# Substitutions in a minibinder against a Paenibacillus HxlR-type protein

How can a small helical protein cover a hydrophobic patch while accommodating the charges around it? That is the problem posed by this site on an HTH hxlR-type domain-containing protein from Paenibacillus, where aromatic and aliphatic side chains lie among lysines, arginines and acidic residues.

Target sequence: MISEGKHNLRNARDDEQSDGAALAKPGALRQPLPIGTPPICSVLDILGSKWTFLVIALLAEGPKRFNQLHRDAAVIRTQSLTNALRHLEQSGIVNRTVFPTVPATVEYALTEKGADFLTALAEMERWAERWRPGSLAAQSL

Starting binder, 67 residues long: SNLSDEDILMIYAMMFSAAYVAGLERARSPEQRRRARRLFREYVRKMAEAPPEQLPDLLEEFRRRLQ

Here is the predicted structure of the unmutated complex.
């Protein structure tokens, strides 16, 4: 049983690069969407990227420095948090601001687009709660 | 073959975050928002330390306390 899992790990460097990676390439999903791409694709890009939802939720409290985010989201490794913040900046969800303090202070905050996206997320959760298995709404199906 | 523990944790982090954001939208006072934020930080920490099999129960507990 164990050797099957080990096989996948050891072979990741060999041929796994061809597995659906082309469709899920981080660079392709993080790039600005081409002109003519359906608007919903930007939403799917944000929701399908690792840790972006947690980072957005933590920034709902207001601006935070990197170390504050990392402490609040201890589950996220440093590189993953860096990648999520870069992705959210590229998507226009998060702004990075450098303040002229000594030493310089860097803060991350939701943009207007990011704050508006929180409202959409809340509505999706409300829908999911209404239609969860065993709810009154689900029983009427 | 199975989702990694990190993938499972990320999925639950998404669900905790959704519940939290919905709780912030329901809050009617600064104090209710502060309580929701405190609970969210508490449960993100618990989620980070819990084995995957405990995550469903933690999420249910969090949703209950957000009420």
């Amino acid at each position: 049983m164990i050797s099957e899992g080990k096989h996948n790990l050891r072979n990741a460097r060999d041929d796994e690069q061809s597995d659906g990676a082309a469709l899920a390439k981080p660079g392709a999903l993080r790039q600005p969407l081409p002109i003519g791409t359906p608007p919903i694709c930007s939403v799917l890009d944000i929701l399908g990227s690792k840790w972006t939802f947690l980072v957005i939720a933590l920034l709902a409290e207001g601006p935070k420095r990197f170390n504050q985010l990392h402490r609040d989201a201890a589950v996220i490794r440093t590189q993953s948090l860096t990648n999520a913040l870069r992705h959210l900046e590229q998507s226009g969800i998060v702004n990075r601001t450098v303040f002229p303090t000594v030493p310089a202070t860097v803060e991350y905050a939701l943009t207007e687009k990011g704050a508006d996206f929180l409202t959409a997320l809340a509505e999706m959760e409300r829908w999911a709660e209404r239609w969860r298995p065993g709810s009154l709404a689900a029983q009427s199906l | 073959s199975n989702l990694s523990d990190e993938d499972i944790l990320m999925i639950y982090a998404m669900m905790f975050s959704a519940a939290y954001v919905a709780g912030l939208e329901r809050a009617r006072s600064p104090e209710q928002r502060r309580r929701a934020r405190r609970l969210f930080r508490e449960y993100v920490r618990k989620m980070a330390e819990a084995p995957p099999e405990q995550l469903p129960d933690l999420l249910e507990e969090f949703r209950r306390r957000l009420q």

All structures and outcomes here come from computational prediction, and none rests on a binding experiment. Each trial makes one substitution in the baseline, the best design so far, which is replaced only when a variant ranks higher.

## M10A

Met10, in the binder's first helix, lies against the target's Lys50 and Trp51. What happens when it shrinks to alanine?

Predicted binding improves, and M10A joins the baseline. Ala10 reaches both of the same residues, which suggests that a methyl group is enough here and that methionine's long, flexible chain carries a cost.

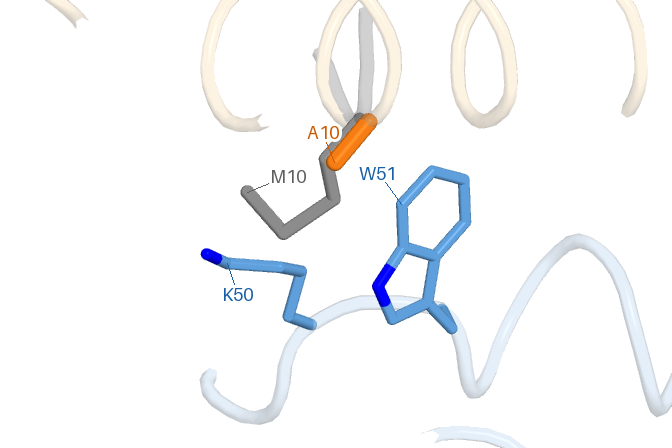
M10A beside target Lys50 and Trp51, with the old side chain gray, the new one orange and target residues blue. In every panel, a dashed line is a polar contact in that particular model; a bond that most other predictions lack is treated as absent in the text.

## A22S

The binder's Ala22, also in the first helix, touches target Glu125. How does serine compare?

The ranking is about the same, so the baseline keeps alanine. Ser22 still touches Glu125, and its added hydroxyl appears to offer no advantage.

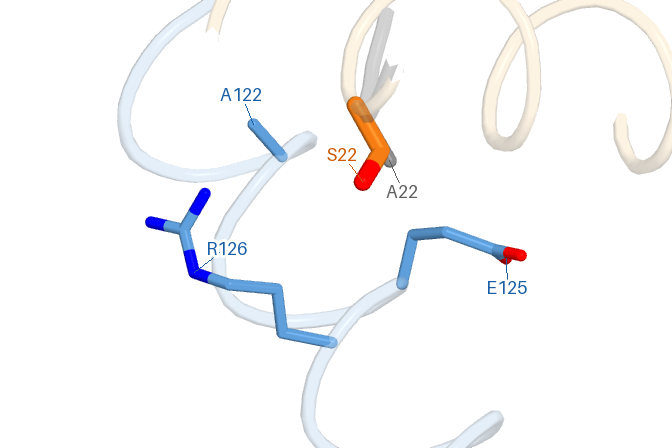
A22S with target Ala122, Glu125 and Arg126.

## R37A

Arg37, in the binder's second helix, forms a salt bridge with target Glu61. What follows from replacing it with alanine?

The variant ranks higher and becomes the baseline. Ala37 touches Glu61 without the charge pairing, while binder Val21 gains contact with target Leu121, and binder Arg41 with target Asp72. Removing the long side chain may let the helices settle closer, outweighing the lost bridge.

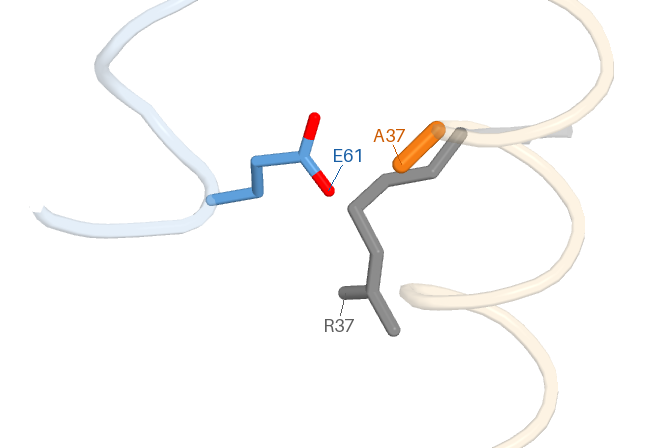
R37A next to target Glu61.

## M15Q

Met15, in the binder's first helix, makes no consistent contact with the target. Does glutamine change anything?

Predicted binding is stronger, and M15Q is carried forward. Gln15 forms a hydrogen bond to target Glu125. An amide can donate to a carboxylate as methionine cannot, a plausible source of the gain, although neighboring contacts also shift.

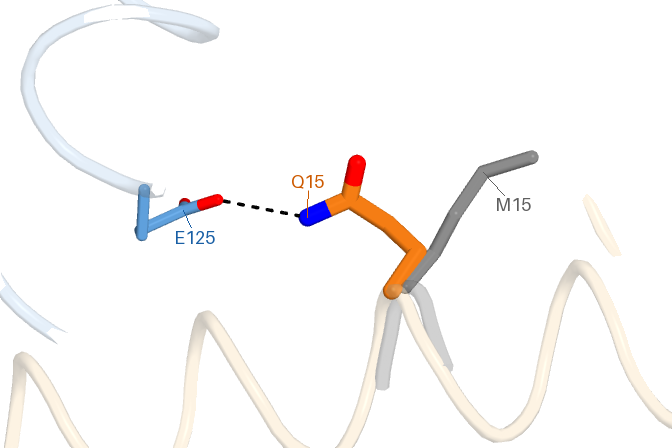
M15Q next to target Glu125.

## E6W

Early in the binder's first helix, Glu6 makes a salt bridge with target Arg77. How does tryptophan fare there?

It ranks lower and is set aside. Trp6 contacts the target's Leu9, Trp51, Ile76 and Arg77 and hydrogen-bonds to its Asp14. This broader contact apparently fails to compensate for the missing charge pair.

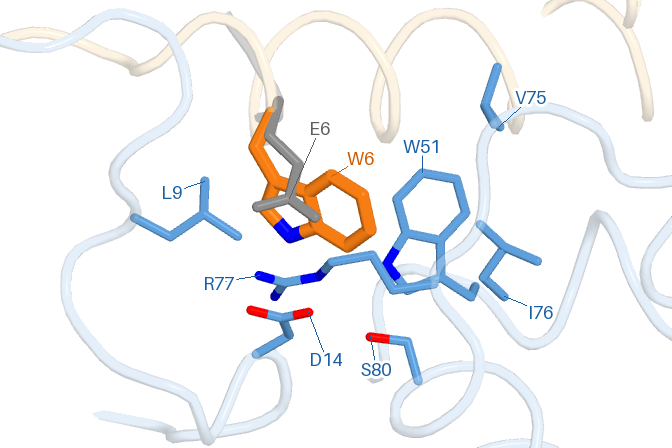
E6W, with the old binder overlaid on the new pose, among target Leu9, Asp14, Trp51, Ile76 and Arg77.

## M47W

Met47, in the binder's second helix, only grazes target Val75. What does the larger tryptophan do?

Predicted binding is reduced, so methionine stays. Trp47 rests against Val75, but binder Val44 and Ala48 lose their respective contacts with target Ala73 and Ala74. The rigid ring may prop the helix away from this loop.

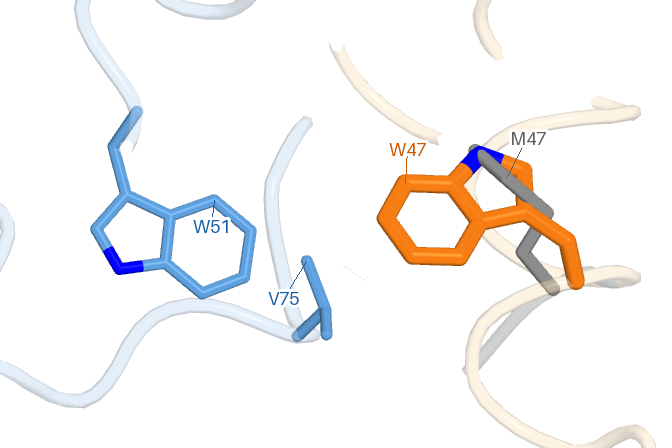
M47W with target Trp51 and Val75.

## V44I

On the same binder helix, Val44 touches target Ala73. Does isoleucine, one carbon larger, make a difference?

Predicted binding is essentially unchanged, and valine remains. Ile44 reaches target Leu54 and Val75 as well as Ala73, so there seems to be room for modest growth but little reward for it.

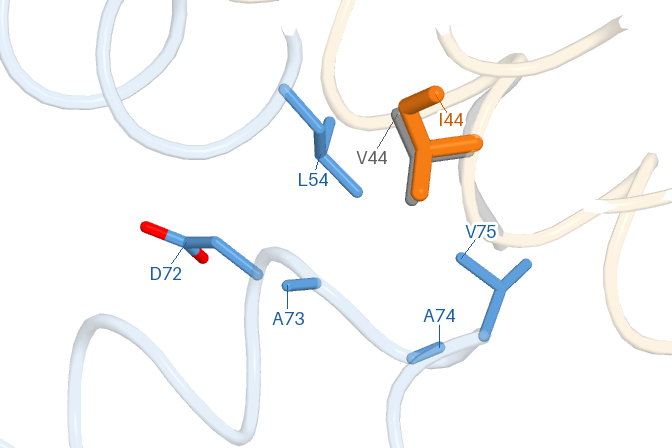
V44I near target Leu54, Ala73 and Val75.

## E25P

In the binder's first helix, Glu25 hydrogen-bonds to target Thr119, touches Ala122 and pairs with Arg126. What is the effect of proline?

The variant ranks about level with the baseline and is not adopted. Pro25 has no stable target contact, while binder Ala18 and Val21 gain contact with target Phe53. That packing may offset the losses, or the glutamate's interactions may be worth little.

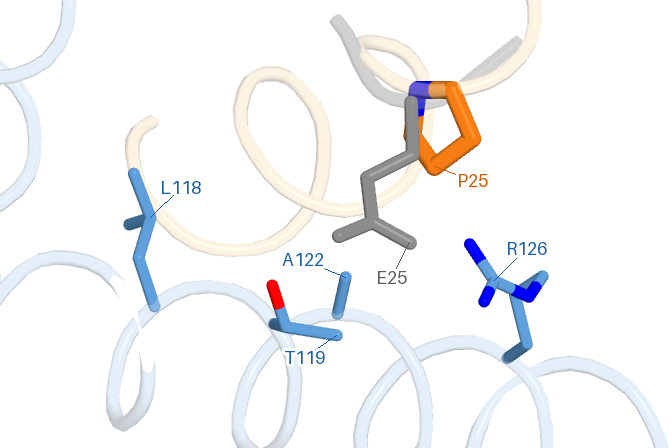
E25P with target Leu118, Thr119, Ala122 and Arg126.

## E6A

Binder Glu6 pairs with target Arg77 in the baseline. What if it becomes alanine?

Predicted binding is weaker, and glutamate stays. Ala6 merely brushes the target's Arg13, Lys50 and Trp51. With both a large and a small neutral residue ranking lower, loss of the negative charge is the likely common cause.

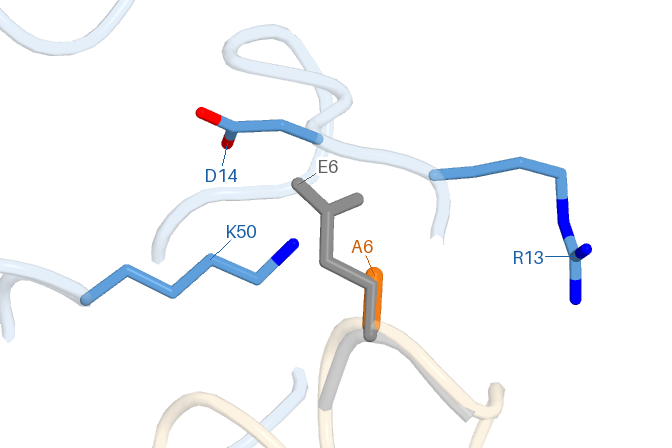
E6A, with the old binder overlaid on the new pose, near target Arg13, Asp14 and Lys50.

## L9Y

Leu9, in the binder's first helix, sits against target Val75. How does tyrosine perform in its place?

The ranking hardly moves, so leucine is retained. Tyr9 also meets Val75, suggesting that either an aliphatic chain or an aromatic ring can supply this nonpolar contact.

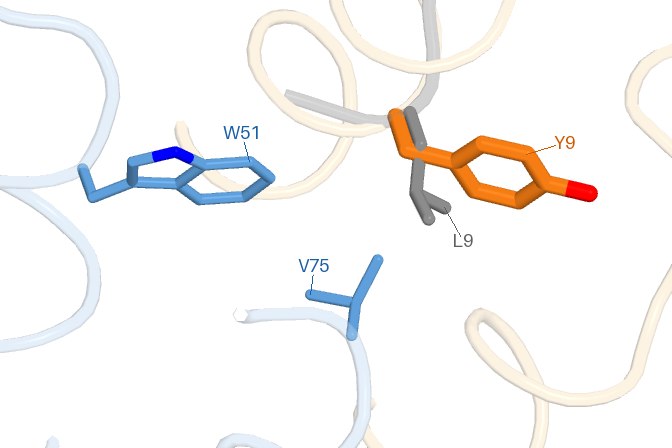
L9Y beside target Trp51 and Val75.

## V44F

Binder Val44 faces the target loop at Ala73. What comes of placing phenylalanine there?

The design ranks far lower and is dropped. Phe44 touches target Leu54, Ala73 and Val75, just as isoleucine does, but binder Gln15 and Glu25 lose their links to target Glu125 and Arg126. The ring probably fits only by shifting the binder.

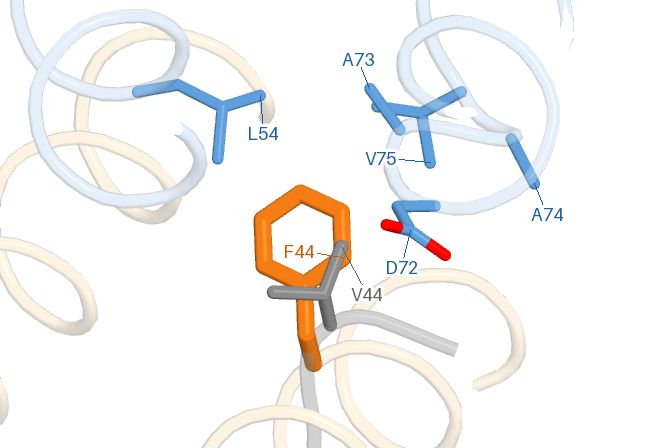
V44F near target Leu54, Ala73 and Val75.

## M47R

Binder Met47 makes only glancing contact with target Val75. How does arginine, also flexible but charged, compare?

Predicted binding is much weaker, and the baseline stands. Arg47 lightly touches target Leu54 and Ala73 and finds no acidic partner. Drawing a charge out of water toward these nonpolar residues is probably costly.

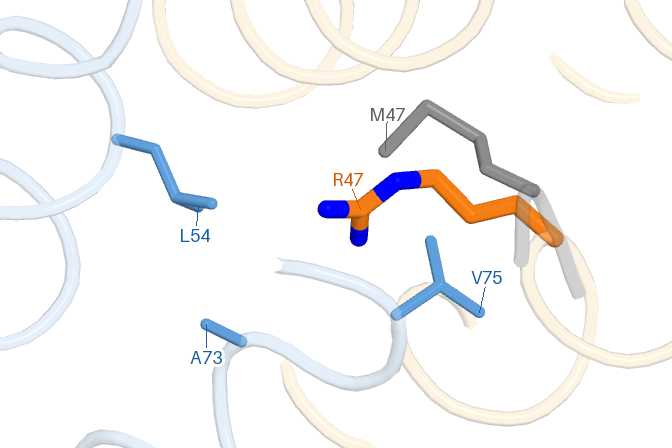
M47R with target Leu54, Ala73 and Val75.

## M14T

Met14, in the binder's first helix, leans on target Phe53. What happens with the shorter, branched threonine?

The two designs rank about equally, so methionine is kept. Thr14 preserves the Phe53 contact and binder Ala18 gains one with the same ring, perhaps balancing losses elsewhere, including the hydrogen bond from binder Gln15.

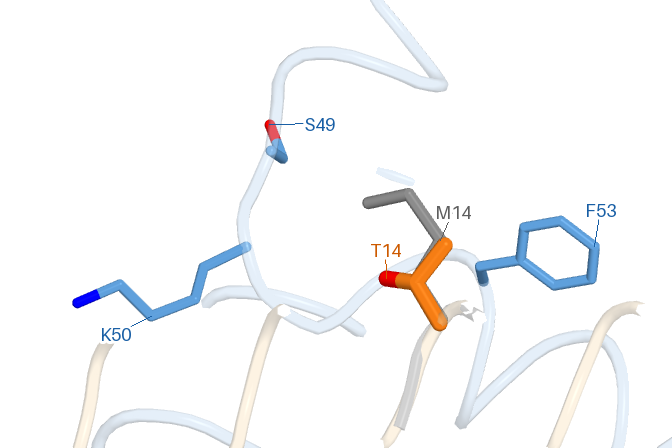
M14T beside target Ser49, Lys50 and Phe53.

## E6D

Binder Glu6 reaches target Arg77 with its carboxylate. Does shortening it to aspartate matter?

Predicted binding is about the same, and the baseline retains glutamate. Asp6 forms a salt bridge with target Lys50 instead. Alongside E6W and E6A, this suggests that the position needs an acid and that either basic partner will serve.

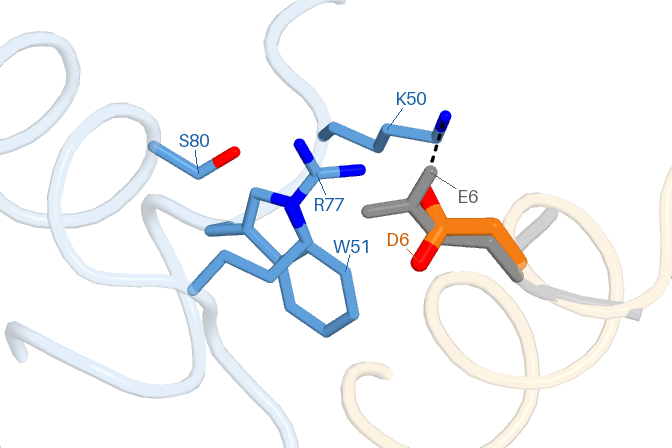
E6D with target Lys50, Trp51, Arg77 and Ser80.

## V44Y

Binder Val44 contacts target Ala73 through a small nonpolar side chain. What does tyrosine bring?

Predicted binding is greatly reduced, so valine stays. Tyr44 touches target Leu54 and Ala73 and hydrogen-bonds to the Ala73 backbone, while binder Phe40 loses contact with Leu54. As with phenylalanine, the ring seems too bulky, even with a hydrogen bond added.

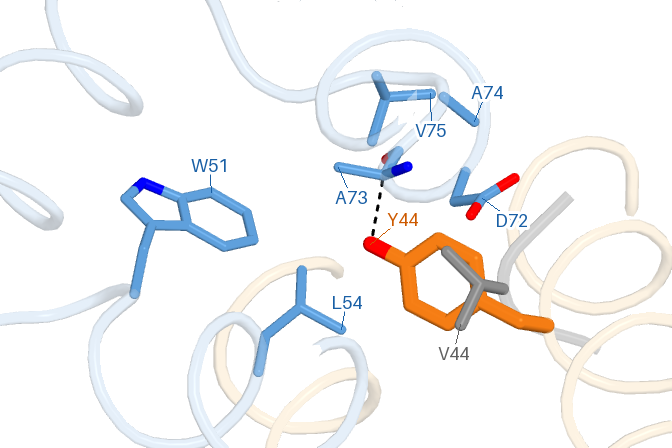
V44Y among target Trp51, Leu54, Ala73 and Val75.

## S17M

Ser17, midway along the binder's first helix, lies against target Phe53. How does methionine fare beside that ring?

This variant ranks far lower and is discarded. Met17 contacts target Phe53 and Ala57, but binder Val21 loses Ala57, and binder Glu6 and Gln15 lose their links to target Arg77 and Glu125. The longer chain likely crowds a closely fitted stretch.

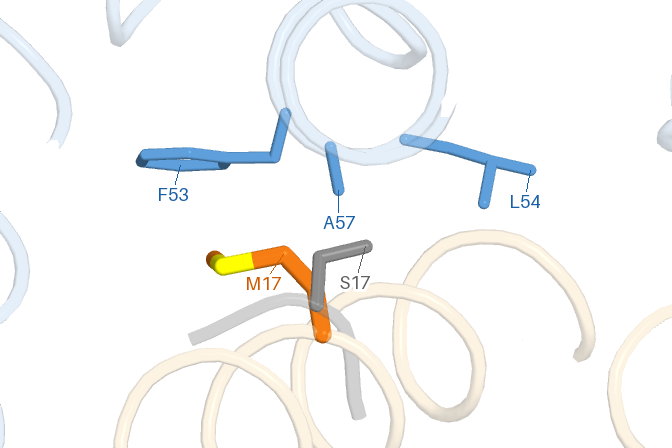
S17M with target Phe53, Leu54 and Ala57.

## V21L

Val21, in the binder's first helix, nestles among target Ala57, Leu118, Leu121 and Ala122. What changes with leucine?

Predicted binding holds roughly steady, and valine is retained. Leu21 keeps those partners and adds target Phe53, but binder Gln15, Ala22 and Val44 lose interactions. The gains and losses may simply cancel.

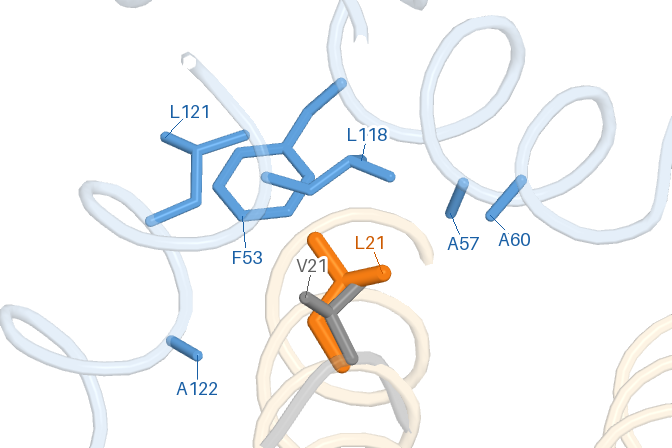
V21L among target Phe53, Ala57, Leu118, Leu121 and Ala122.

## The design with M10A, R37A and M15Q

The best design overall carries these three substitutions. It ranks far higher than the start, and its interface is predicted with confidence.

Final sequence: SNLSDEDILAIYAMQFSAAYVAGLERARSPEQRRRAARLFREYVRKMAEAPPEQLPDLLEEFRRRLQ

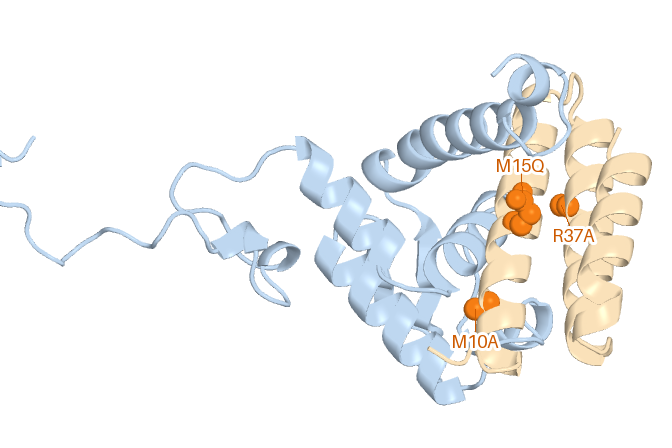
The final complex, with the target pale blue, the binder pale orange and the side chains changed by M10A, M15Q and R37A as orange spheres.

## What this target wants from a binder

The predictions favor a compact, largely nonpolar center. On the binder's first helix, Ala10, Ala13, Met14 and Ser17 cover target Trp51 and Phe53, while Val21 sits between target Ala57 and the helix bearing Leu118. On the second, Phe40, Val44 and Ala48 cover target Leu54 and the loop from Ala73 to Val75. Small side chains are preferred at binder positions 10, 17 and 37, valine or isoleucine at 44, and methionine over tryptophan or arginine at 47. Positions 9, 14, 21, 22 and 25 tolerate the alternatives tried.

Around that center, the models favor an acid at binder position 6, facing target Arg77 or Lys50, and glutamine at 15, facing target Glu125, although some variants lose that hydrogen bond without ranking lower. Binder Asp7, Arg41 and Arg63 also form salt bridges, whose value no trial isolates.

The predictions disfavor a neutral residue at binder position 6, methionine's bulk at 17, aromatic rings at 44, and a large ring or positive charge at 47. Touching more of the target is a poor guide on its own, because a larger side chain often gains local contacts while the rest of the interface loses others.